User: The target is a bacterial 2Fe-2S ferredoxin: MPQLIILPHEELCPEGVVIEVEKGISVCNALLANDIEIEHACEMSNACTTCHIYVREGFDSIAESDETEDDLLDKAWGLDPDSRLSCQAIVDNADLVIEIPKYTINQVSENH

The starting nanobody, numbered sequentially, is: EVQLVESGGGLVQAGGSLRLSCVASGIISDDVMYAWYRQPPGNERDWVATIFRKFSMEADSVKGRFTVSRDNAKNTLYLQMNSLEPEDTATYYCWDNERKIWGQGTLVTVSS

Expert: Every structure and outcome here is a computed prediction, not an experimental measurement.

User: The first mutant has tyrosine in place of Arg53 and phenylalanine in place of Met57, both in CDR2. Arg53 forms salt bridges with target Glu57 and Asp95; Met57 touches target Leu7 and Glu99. Does the nanobody stick better?

Expert: No, predicted binding is worse, and no reliable pose emerges. Losing the positive charge beside two acidic residues may contribute.

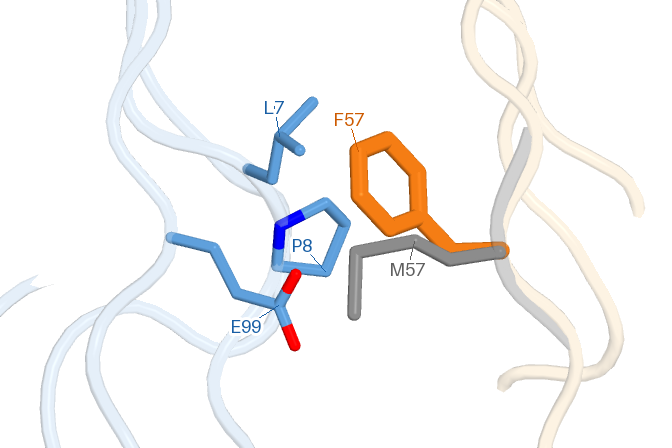
Phenylalanine replacing Met57, overlaid on the earlier pose near target Leu7, Pro8 and Glu99 (old side chain gray, new orange, target blue). Only one of the repeated predictions is pictured each time, with dashes for its possible hydrogen bonds; some don't hold up in repeat predictions, and the text doesn't count them.

User: Is binding lost with aspartate in place of Arg53 and valine in place of Phe55, a CDR2 residue lying against target Arg56, Glu57 and Val97?

Expert: Yes, predicted binding declines, with no dependable pose. Aspartate probably repels the acids that arginine attracts, and valine covers less surface.

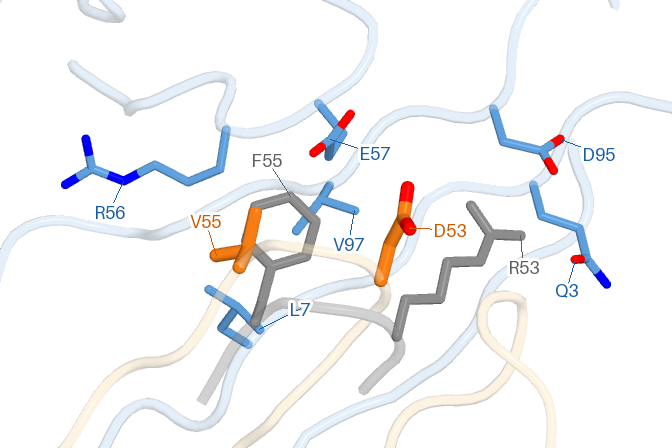
Aspartate 53 and valine 55 near target Glu57, Asp95 and Val97.

User: Is threonine in place of Arg53, with isoleucine in place of Phe55, a gain-of-binding mutant?

Expert: No, it loses predicted binding and has no convincing placement. Threonine is uncharged, so losing the salt bridges may hurt even without repulsion, though isoleucine could share responsibility.

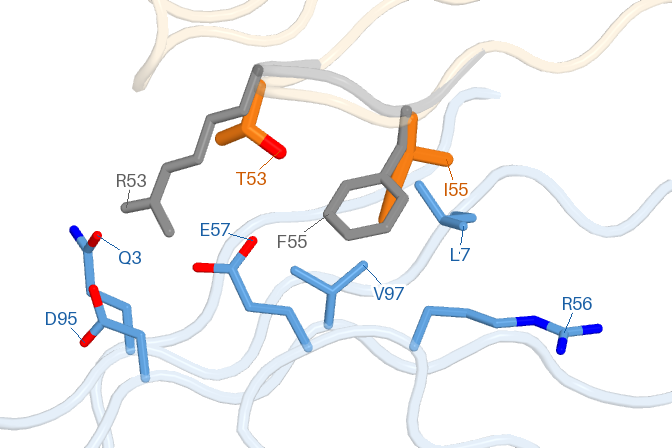
Threonine 53 and isoleucine 55, overlaid near target Glu57, Asp95 and Val97.

User: Would glycine in place of Phe55 and threonine in place of Asn97 improve our hit? Asn97, in CDR3, hydrogen-bonds to the backbone of target Glu15.

Expert: No, the prediction is a setback, with the pose unresolved. Glycine removes the ring's packing, and threonine may be too short for that bond.

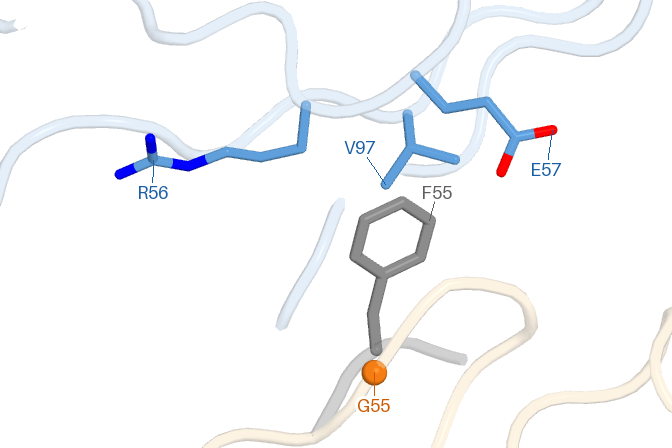
Glycine replacing Phe55, overlaid near target Arg56, Glu57 and Val97.

User: Where does binding move with tyrosine in place of both Phe52 and Met57? Phe52, in CDR2, rests on target Ile5 and Val97.

Expert: Upward, the prediction says, so this becomes the baseline. Tyr52 keeps target Ile5 and hydrogen-bonds to target Gln3, while Tyr57 covers target Leu7 and Val97. Binder Met33, Arg53 and Trp95 pick up target Val18, Gln3 and Glu15, respectively. Salt bridges to target Glu57 and Lys102 disappear, as does binder Thr50's contact with target Pro8. Hydroxyl-tipped rings plausibly suit a hydrophobic patch with polar edges, but neither substitution can be credited alone.

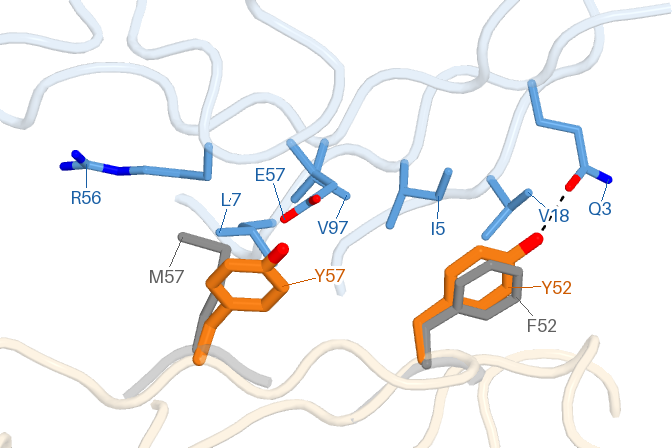
Tyrosines 52 and 57 near target Gln3, Ile5, Leu7 and Val97, with the old binder overlaid.

User: Do phenylalanine in place of Tyr52 and aspartate in place of Asn97 compromise binding? Asn97 now bonds to the backbone of target Glu15 and Gly16.

Expert: Yes, severely in the prediction, leaving no trustworthy pose. The hydroxyl that reaches target Gln3 goes, and aspartate, unable to donate a side-chain hydrogen bond, probably sits badly beside target Glu15.

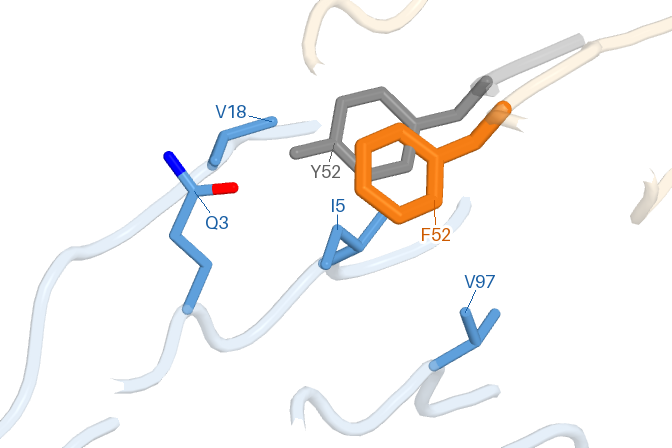
Phenylalanine replacing Tyr52 near target Gln3, Ile5 and Val97.

User: Does it stick better with phenylalanine in place of Tyr52 and lysine in place of Tyr57, the ring over target Leu7 and Val97?

Expert: No, modelled binding is worse and the placement uncertain. Charged lysine is probably a poor cover for those hydrophobic residues.

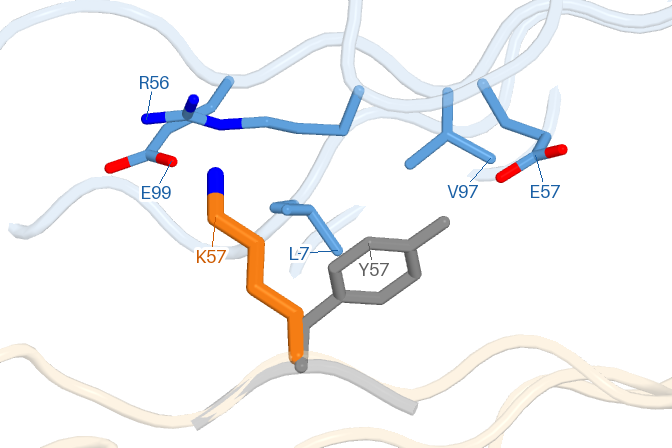
Lysine replacing Tyr57, overlaid near target Leu7, Glu57 and Val97.

User: Is binding lost with valine in place of Tyr52 and leucine in place of Phe55, which now touches target Glu57 and Val97?

Expert: No, predicted binding is roughly preserved, and the baseline stays. Val52 still touches target Ile5, and Leu55 target Glu57. Smaller hydrophobic side chains apparently suffice in this pairing, without position 52's bond to target Gln3.

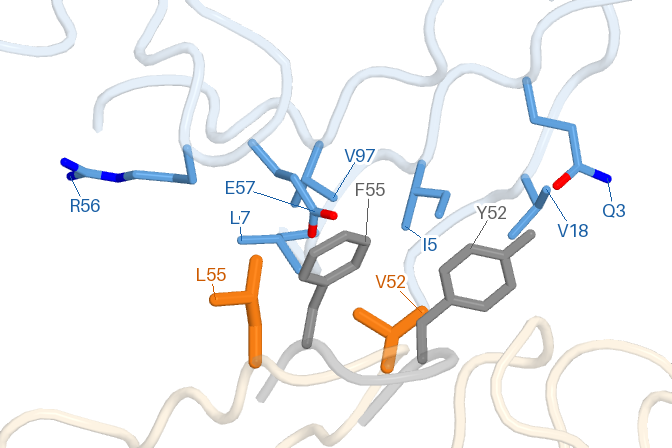
Valine 52 and leucine 55 near target Ile5, Glu57 and Val97.

User: Does phenylalanine in place of Tyr52, with isoleucine in place of Tyr57, count as a gain?

Expert: No, it loses computed binding and lacks a credible pose. Isoleucine is hydrophobic, so tyrosine's reach or hydroxyl may matter at 57, though position 52 changes too.

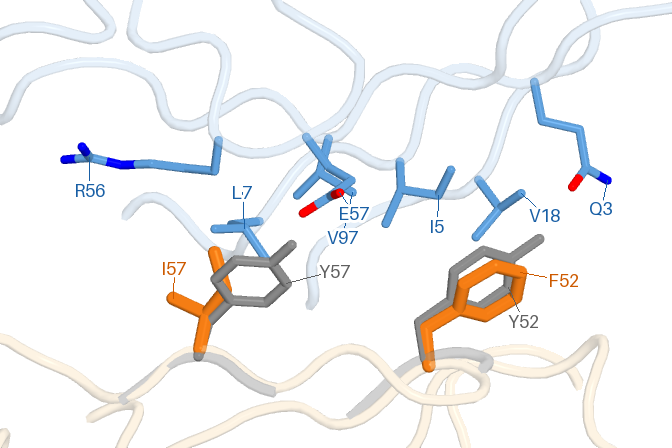
Phenylalanine 52 and isoleucine 57, overlaid near target Ile5, Leu7 and Val97.

User: Would asparagine in place of Arg53 and lysine in place of Asn97 improve on the baseline? Arg53 now engages target Gln3 and Asp95.

Expert: No, a setback is predicted, without a settled pose. Asparagine cannot form the salt bridge, and lysine may fit the backbone of target Glu15 and Gly16 poorly.

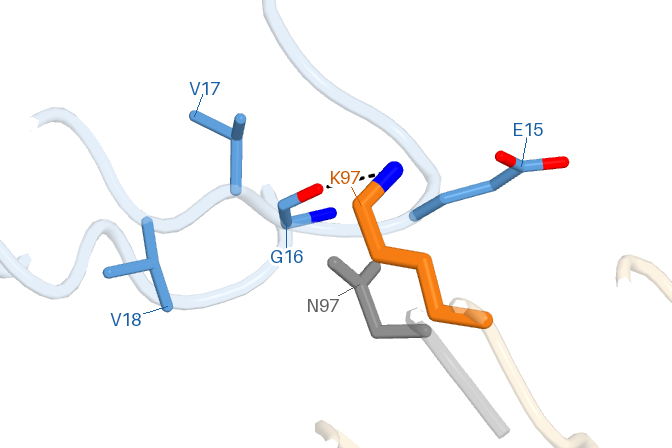
Lysine replacing Asn97 near target Glu15 and Gly16.

User: Suppose CDR1 acquires asparagine in place of Asp31 and threonine in place of Val32, where neither original makes steady contact. Which way does binding go?

Expert: Sharply upward in the prediction, making this the baseline. Asn31 forms a backbone hydrogen bond with target Gln3, which binder Tyr52 and Arg53 release, and Thr32 grazes target Val18. Binder Met33 gains target Ile5, and Tyr52 gains target Val97. Shedding a negative charge may help against this acidic target, though the two effects cannot be separated.

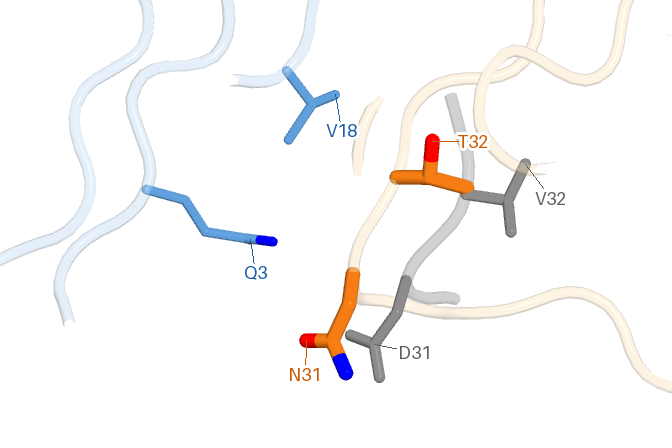
Asparagine 31 and threonine 32 near target Gln3 and Val18.

User: Do tryptophan in place of Tyr52 and glutamine in place of Tyr57 compromise binding? Tyr52 sits on target Ile5 and Val97, and Tyr57 on target Leu7, Arg56 and Val97.

Expert: Yes, predicted binding falls steeply, with no reliable pose. Tryptophan may crowd the site, while glutamine offers little hydrophobic surface.

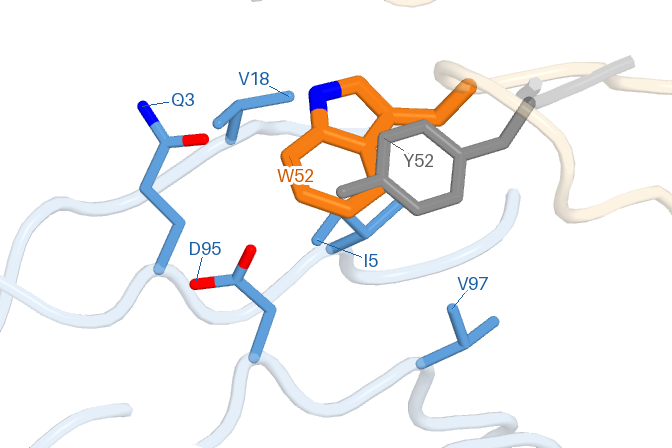
Tryptophan replacing Tyr52 near target Gln3, Ile5 and Val97.

User: Does it stick better with threonine in place of Asn31 and glutamate in place of Arg53? They contact target Gln3 and Asp95, respectively.

Expert: No, modelled binding is much worse and the pose unresolved. Glutamate likely turns a salt bridge into repulsion; threonine's share is unclear.

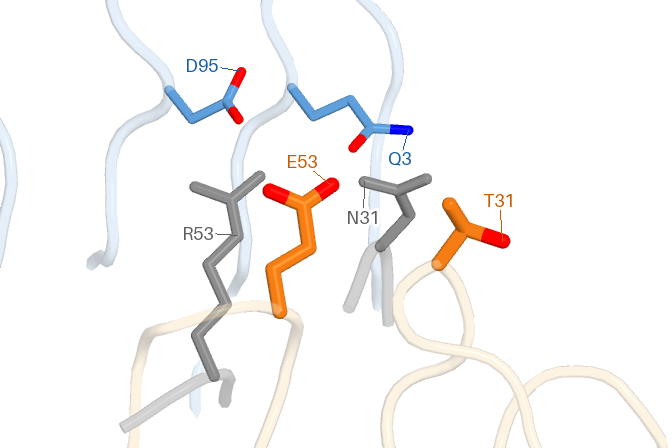
Threonine 31 and glutamate 53 near target Gln3 and Asp95.

User: Is binding lost with leucine in place of Tyr52 and phenylalanine in place of Tyr57, the pair flanking target Val97?

Expert: Yes, heavily in the prediction, with no convincing placement. Since valine is tolerated at 52 in an earlier mutant, the missing hydroxyl at 57 is a suspect, though leucine may also fit badly.

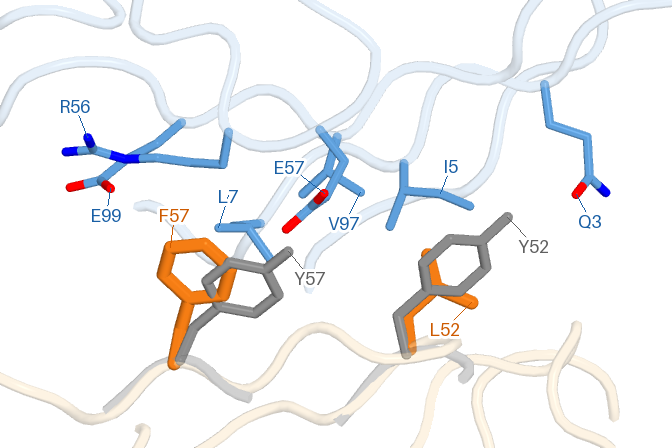
Leucine 52 and phenylalanine 57, overlaid near target Ile5, Leu7 and Val97.

User: Do leucine in place of Phe55, now touching only target Glu57, and aspartate in place of Asn97 make a gain-of-binding mutant?

Expert: No, the predicted loss is large, with no dependable pose. Leu55 is tolerated in an earlier pairing, whereas both Asp97 mutants fare very badly, suggesting that an acid beside target Glu15 is the problem.

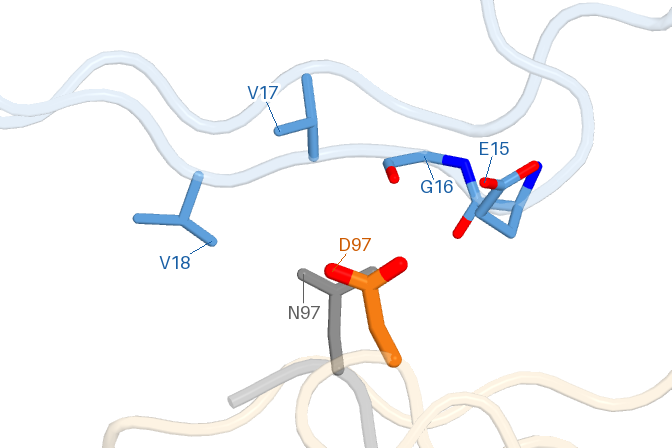
Aspartate replacing Asn97 near target Glu15 and Gly16.

User: Would leucine in place of Ile28 in CDR1 and threonine in place of Ser56 in CDR2 improve our hit? Neither original steadily touches the target.

Expert: Yes, an improvement is predicted, and this becomes the baseline. The new residues make no steady contact either, so the contacts do not explain the gain.

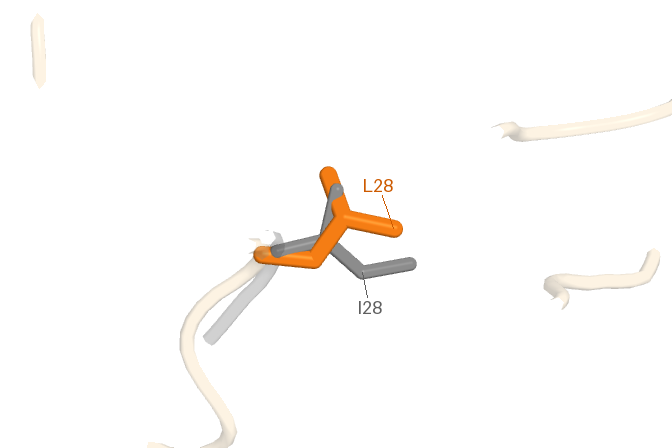
Leucine replacing Ile28, with no target residue close enough to draw.

User: Where does binding head with lysine in place of Thr32, which brushes target Val18, and threonine in place of Asn97?

Expert: Far downward, by the prediction, leaving no credible pose. Threonine may miss the backbone bonds to target Glu15 and Gly16, and lysine may be too long beside target Val18.

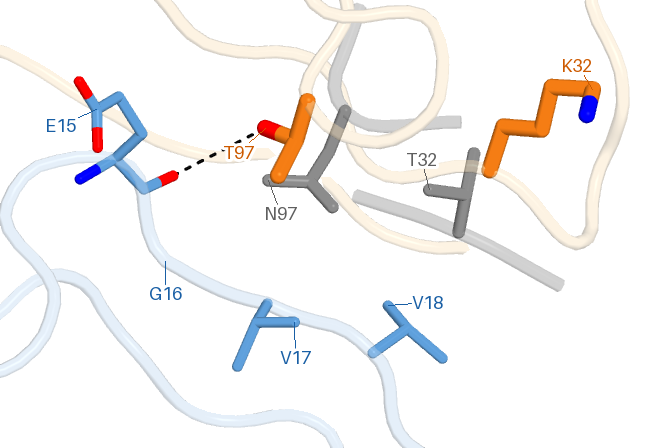
Lysine 32 and threonine 97 near target Glu15, Gly16 and Val18.

User: Do serine in place of Thr32 and tyrosine in place of Phe55, next to target Glu57, compromise binding?

Expert: Yes, predicted binding drops greatly and the placement is uncertain. The baseline's contacts offer little explanation for why such conservative substitutions cost so much.

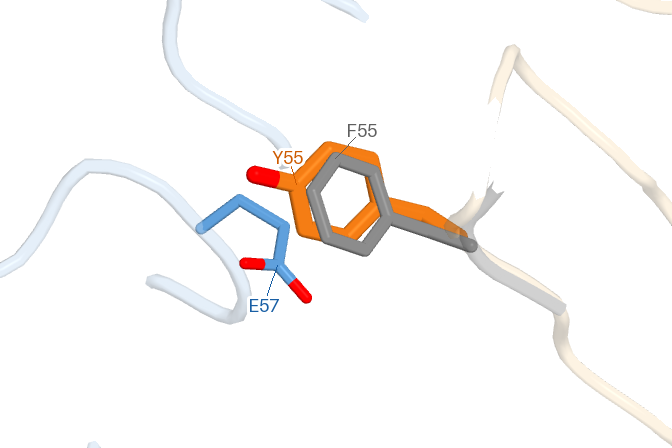
Tyrosine replacing Phe55, overlaid near target Glu57.

User: Which design comes out best, and what does this target want?

Expert: The best carries Leu28, Asn31, Thr32, Tyr52, Thr56 and Tyr57: EVQLVESGGGLVQAGGSLRLSCVASGILSDNTMYAWYRQPPGNERDWVATIYRKFTYEADSVKGRFTVSRDNAKNTLYLQMNSLEPEDTATYYCWDNERKIWGQGTLVTVSS

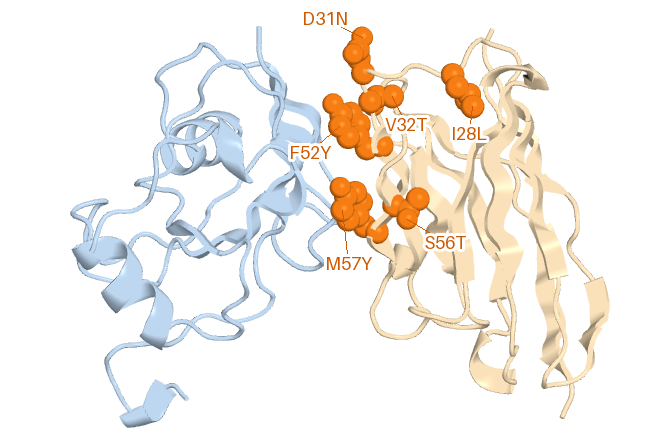
The final complex, target pale blue and binder pale orange, with changed side chains as orange spheres.

Its predicted binding is far better than the starting nanobody's, though the interface is only moderately confident and paired substitutions leave individual roles uncertain.

The predictions favor hydrophobic cover over the target's strands: binder Met33 on Ile5, Val17 and Val18, Tyr52 on Ile5 and Val97, and Tyr57 on Leu7 and Val97, with a hydrogen bond to Glu57. Binder Phe55 also rests on target Glu57, and framework residues Tyr37, Trp47 and Trp102 meet target Pro14, Pro8 and Glu15.

Around this packing, they favor positive Arg53 facing target Asp95, neutral Asn31 by target Gln3 with Thr32 alongside, and hydrogen bonds from binder Trp95 and Asn97 to the backbone around target Glu15. They disfavor acids at binder positions 53 and 97, and every tested mutant that replaces Arg53, Tyr57 or Asn97 is predicted to bind worse.